Designing a nanobody against a heavy-metal-associated domain

The starting design is a nanobody of 120 residues, modelled against one face of a heavy-metal-associated domain-containing protein from Alcaligenaceae. All structures and binding effects described here are computed, and none has been measured in a laboratory.

Target sequence: MNTYPQTLTWTVRNLNCSGCASRLLRLLNAQDGVIEARVEVDTKNVELDFDPRRSNPETLRHAIEAGGFAV

Starting design: DVQLVESGGGLVQAGGSLGLSCAASGTISNIKMMGWYRQAPGKQREMVATSPRSGSALYADSAKGRFTISRDNAKNTVYLQMNSLKPEDTAVYYCNYFSAITADNEYDYWGQGTQVTVSS

Residues are numbered sequentially along each chain, without an antibody numbering scheme. The nanobody covers a target helix running through Ser18, Ala21, Ser22, Leu25, Arg26, Asn29 and Ala30, along with a neighbouring strand bearing Glu36, Arg38 and Val39. Its three binding loops all take part. From CDR1, Lys32 and Met33 lie against the helix. From CDR2, Arg53, Ser54 and Ser56 make polar contacts along the strand, while Leu58 reaches both strand and helix. From CDR3, Asn96, Phe98 and Asp108 gather around the target's Arg26.

Every edit is made in the nanobody. Each mutant is built from, and compared with, the best design so far, called the current lead.

Problem: How does Phe98Ile, in CDR3, change affinity for the target?

Solution: It probably lowers it, and by a lot. Phe98 rests against the target's Arg26 and Asn29, where a flat ring suits the long arginine side chain. The mutant cannot be placed confidently on the target, so its contacts are unknown. Shorter, branched isoleucine may be unable to supply the same broad surface. Phe98 stays.

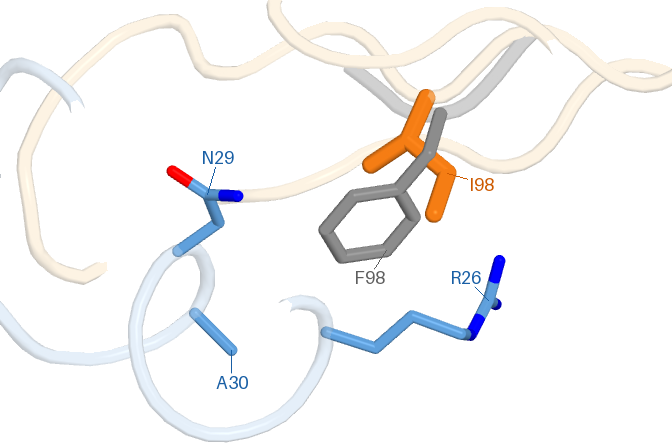
Phe98Ile laid onto the earlier pose beside target Arg26, Asn29 and Ala30, with the old side chain gray, the new one orange and target residues blue. Each close-up shows one of several predicted models, with close polar atoms joined by dashes; the text goes by what most predictions agree on, which may be fewer bonds.

Problem: Suppose someone swapped in Ala103Glu, in CDR3. Would that be an upgrade for binding?

Solution: No, the prediction is more of a wash. Alanine only grazes the target's Ala30 and Asp32, and glutamate does the same. The added charge probably points into water, where it neither finds a partner nor seriously repels Asp32. The edit is not kept.

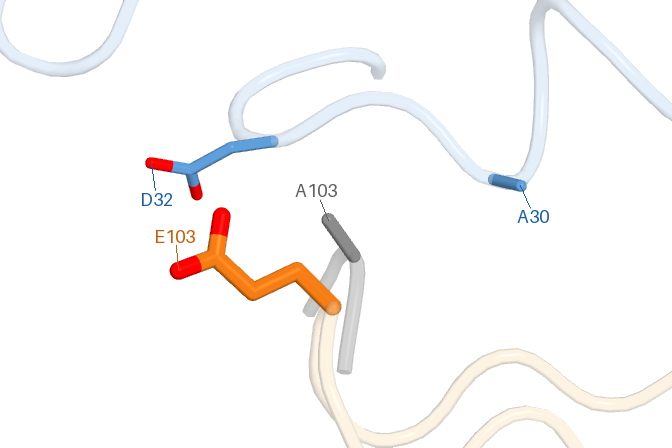
Ala103Glu with target Ala30 and Asp32.

Problem: Explain whether the Gly55Ala mutant, edited in CDR2, gains or loses affinity compared with the current lead.

Solution: It is predicted to lose affinity. Gly55 hardly reaches the target's Arg38, and the mutant has no reliable placement, so contacts do not explain the loss. Glycine permits backbone angles that are awkward for other residues, and this loop may need them. Gly55 stays.

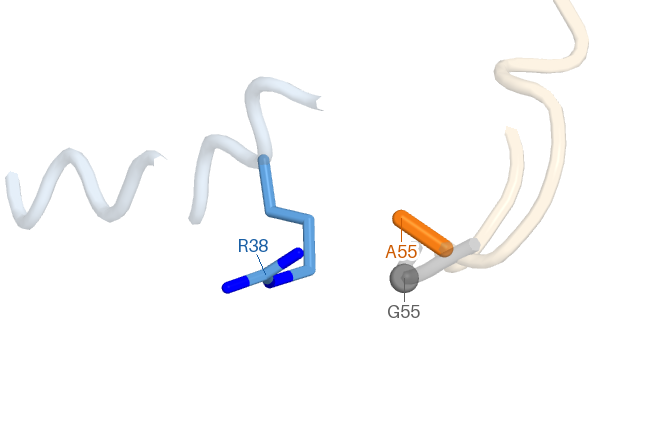
Gly55Ala with target Arg38.

Problem: Is the Pro52Thr mutant, edited in CDR2, better, worse or the same as the current lead for binding?

Solution: Better, in the model. Proline sits against the target's Leu25, whereas threonine packs against Glu36 and hydrogen-bonds to it. The nanobody's Ser54 adds a backbone hydrogen bond to Glu36, Ser56 settles against Arg38, and framework Met47 reaches Ser22. In exchange, Arg53 stops packing on Glu36, and the hydrogen bonds from Ser54 to Arg38 and Ser56 to Glu40 disappear. A hydroxyl is a natural partner for a carboxylate, and the loop seems to benefit from regrouping around Glu36. This mutant becomes the current lead.

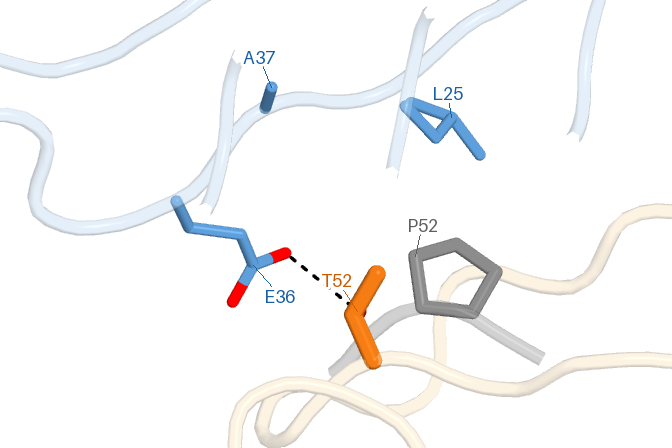
Pro52Thr with target Leu25, Glu36 and Ala37.

Problem: True or false: Ser54Asn, in CDR2, would boost affinity for the target.

Solution: False; predicted affinity goes down. Serine holds the target's Glu36 through both its side chain and its backbone. Asparagine still hydrogen-bonds to Glu36 and packs against it, but the backbone bond is gone. The nanobody also loses the bond from Lys32 to the backbone of Val34, and the packing of Ser56 on Arg38 and Leu58 on Val39. The larger side chain may disturb how the loops sit along the strand. Ser54 stays.

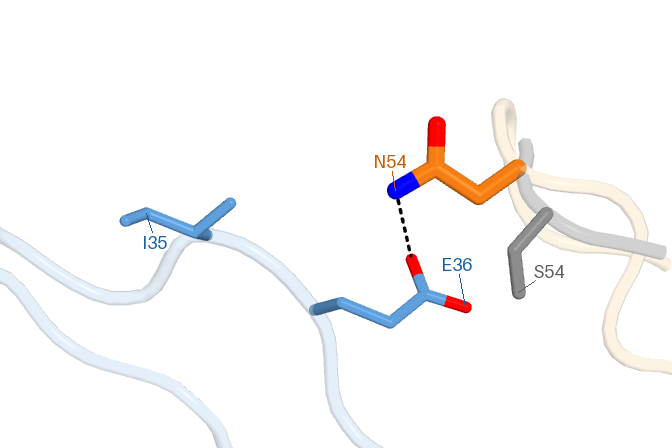
Ser54Asn with target Ile35 and Glu36.

Problem: How does Glu106Ile, in CDR3, change affinity for the target?

Solution: It probably raises it. Both side chains lie against the target's Ala30, whose methyl group offers nothing to a charge and likely suits isoleucine better. CDR3 also adjusts: Phe98 gains packing on Asn29, Ala100 leaves Ala30, and the backbone of Ala103 trades a hydrogen bond with Ala30 for one with Asp32. The edit joins the current lead.

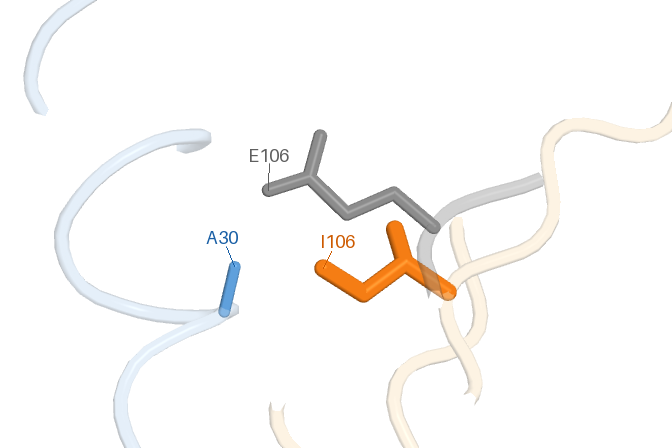
Glu106Ile with target Ala30.

Problem: Suppose someone swapped in Met33Phe, in CDR1. Would that be an upgrade for binding?

Solution: No, predicted binding is about level. Methionine covers the target's Leu25 and Arg26, and phenylalanine extends this to Asn29. The nanobody's Tyr37 gains hydrogen bonds to Ser22 and Arg26, and Thr50 meets Leu25. These additions bring no clear benefit, perhaps because fitting a rigid ring here has a cost of its own. The edit is not kept.

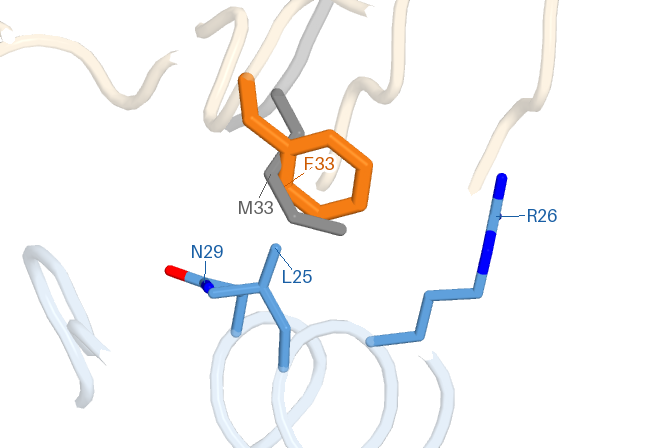
Met33Phe with target Leu25, Arg26 and Asn29.

Problem: Explain whether the Tyr59Ile mutant, edited in CDR2, gains or loses affinity compared with the current lead.

Solution: Neither; computed affinity is conserved. In the current lead, Tyr59 only brushes the target's Ser18, as does its replacement. The nanobody's Asp61 picks up a backbone hydrogen bond to Ser18, without evident effect. This side chain appears to lie outside the working interface, and the lead is unchanged.

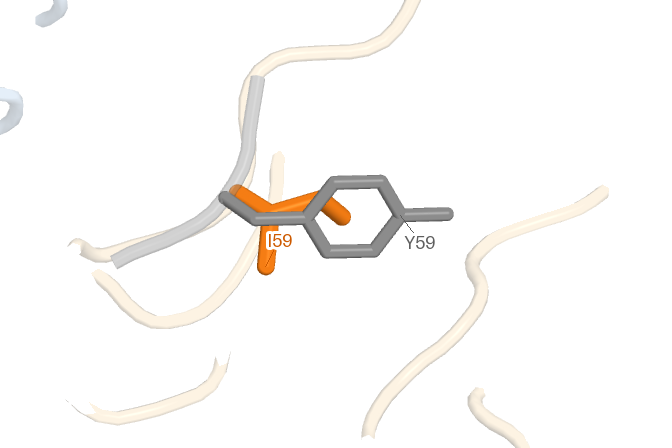
Tyr59Ile, with no target residue near enough to be drawn.

Problem: Is the mutant carrying both Thr102Asn and Ala103Pro, in CDR3, better, worse or the same as the current lead?

Solution: It is predicted to bind better. Thr102 only skims the target's Ala30, Asp32 and Arg54, while asparagine packs against Asp32. Proline, which has no backbone NH, gives up Ala103's hydrogen bond to Asp32 and rests on Gln31. The nanobody's Ala100 returns to Ala30, although Asn96 loses its bond to Arg26. Proline may steady CDR3 in a shape that fits this target loop, but neither edit is tested alone, so the credit belongs to the pair. Both are carried forward.

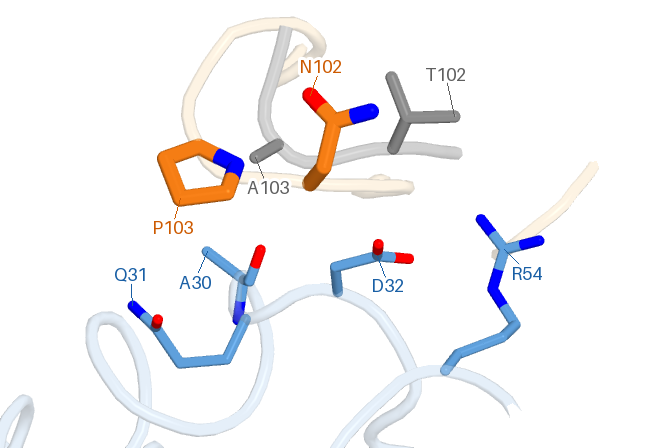
Thr102Asn and Ala103Pro with target Ala30, Gln31, Asp32 and Arg54.

Problem: True or false: Phe98Met, in CDR3, would boost affinity for the target.

Solution: False; affinity is expected to fall. In this lead phenylalanine packs on the target's Arg26, whereas methionine spreads over Arg26, Asn29 and Ala30. The nanobody's Met33 gains contact with Asn29 and Pro103 with Ala30, but Lys32 loses its hydrogen bond to the backbone of Asn29. With isoleucine also faring badly, the likely lesson is that this position wants a flat aromatic ring, and being hydrophobic is not enough. Phe98 stays.

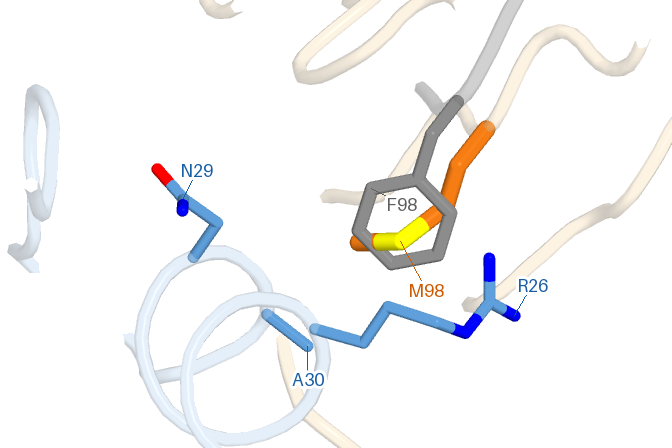
Phe98Met with target Arg26, Asn29 and Ala30.

Problem: How does Leu58Trp, in CDR2, change affinity for the target?

Solution: It probably lowers it sharply. Leucine nestles among the target's Ala21, Ser22, Leu25 and Val39, bridging helix and strand. Tryptophan keeps Leu25 and Val39 but loses the two small helix residues. Its double ring is probably too bulky for the hollow that leucine fills. Leu58 stays.

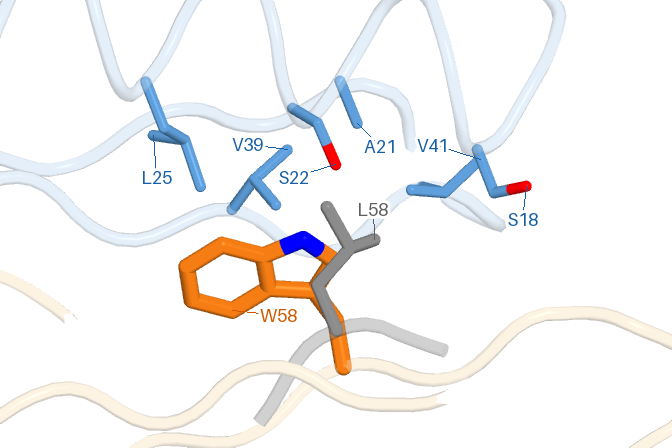
Leu58Trp with target Ser18, Ala21, Ser22, Leu25, Val39 and Val41.

Problem: Suppose someone swapped in Met33Leu, in CDR1. Would that be an upgrade for binding?

Solution: Yes, a predicted upgrade. Leucine keeps methionine's contacts with the target's Leu25 and Arg26 and adds Asn29. The nanobody's Thr50 meets Leu25, Phe98 reaches Ala30, and Asn96 recovers its hydrogen bond to Arg26. Phenylalanine touches the same three residues without benefit, albeit in an earlier lead, so the advantage may lie in leucine's compact shape, which could let its neighbours close in. The edit joins the current lead.

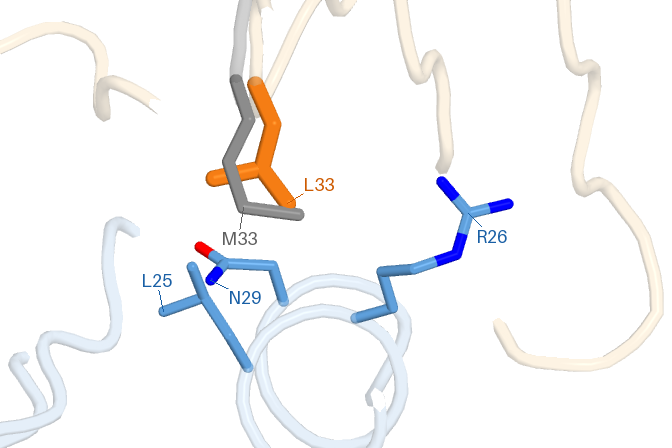
Met33Leu with target Leu25, Arg26 and Asn29.

Problem: Explain whether the mutant with Arg53Glu and Ser54Asn, both in CDR2, gains or loses affinity compared with the current lead.

Solution: It loses affinity in the model. Position 53 makes only glancing contact with the target's Glu36 either way, though the edit puts like charges near each other. Asn54 retains both kinds of hydrogen bond to Glu36 and adds packing, yet the nanobody's Lys32 loses its bond to the backbone of Asn29, and Leu33 slips off that residue. Ser54Asn alone is unfavorable in an earlier lead and may be enough to explain this; the share due to Arg53Glu is unknown. Neither edit is kept.

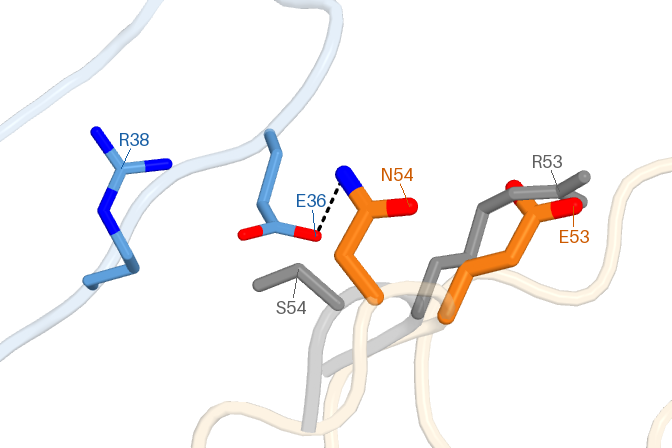
Arg53Glu and Ser54Asn with target Glu36 and Arg38.

Problem: Is the Ser56Asp mutant, edited in CDR2, better, worse or the same as the current lead for binding?

Solution: About the same, by prediction. Serine and aspartate both lie against the target's Arg38. The opposite charges might be expected to pair, but no salt bridge forms in the model, and the nanobody's Leu33 loses contact with Asn29. Ser56 stays.

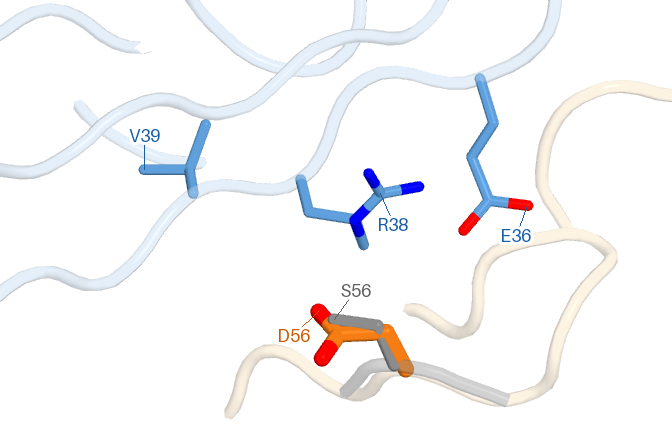
Ser56Asp with target Glu36, Arg38 and Val39.

Problem: True or false: Tyr59Gln, in CDR2, would boost affinity for the target.

Solution: False; predicted affinity stays level. Glutamine, like tyrosine, scarcely reaches the target's Ser18. Aromatic, aliphatic and polar side chains perform alike here, consistent with a position that contributes little. The lead is unchanged.

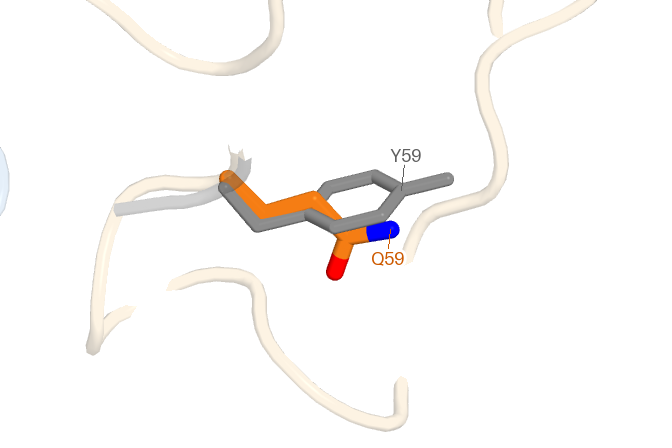
Tyr59Gln, with no target residue near enough to be drawn.

Problem: How does Asp108Trp, in CDR3, change affinity for the target?

Solution: It probably lowers it greatly. Aspartate forms a salt bridge with the target's Arg26, which bulky, uncharged tryptophan cannot do. The nanobody is modelled in a different pose, with Trp108 against the target's Tyr4 and Gln6. This suggests that the charge pair helps hold the original arrangement. Asp108 stays.

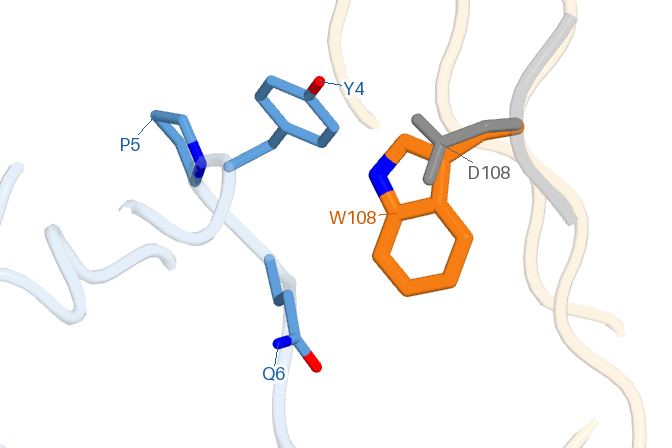
Asp108Trp with target Tyr4, Pro5 and Gln6, the old binder laid onto the new pose.

The best design overall carries Met33Leu, Pro52Thr, Thr102Asn, Ala103Pro and Glu106Ile. It is predicted to bind far better than the starting design, and its interface is modelled with confidence.

Final design: DVQLVESGGGLVQAGGSLGLSCAASGTISNIKLMGWYRQAPGKQREMVATSTRSGSALYADSAKGRFTISRDNAKNTVYLQMNSLKPEDTAVYYCNYFSAINPDNIYDYWGQGTQVTVSS

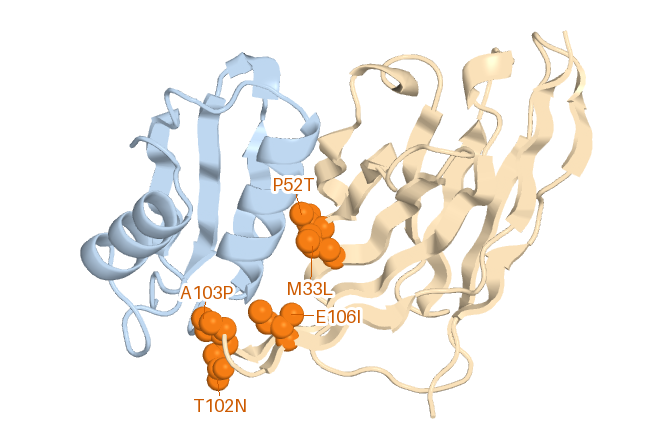
The final complex, with the target pale blue, the nanobody pale orange and the side chains that differ from the start as orange spheres.

On the target's helix, the predictions favor surrounding Arg26 with an aromatic ring at nanobody position 98 and an aspartate at 108, supported by a hydrogen bond from Asn96. Around the target's Leu25 they favor medium-sized aliphatic side chains, namely leucine at 33 and 58, and against Ala30 a nonpolar residue at 106. Along the strand, they favor small hydroxyl side chains at 52 and 54 to meet Glu36, with glycine kept at 55. Asn102 and Pro103 are favored as a pair against the target's Gln31 and Asp32.

The edits to avoid, by these predictions, are those that remove the ring at 98, put tryptophan at 58 or 108, or enlarge 54 or 55. The substitutions tried at 56 and 59 make little difference. Throughout, a side chain's fit and chemistry appear to matter more than how many target residues it touches.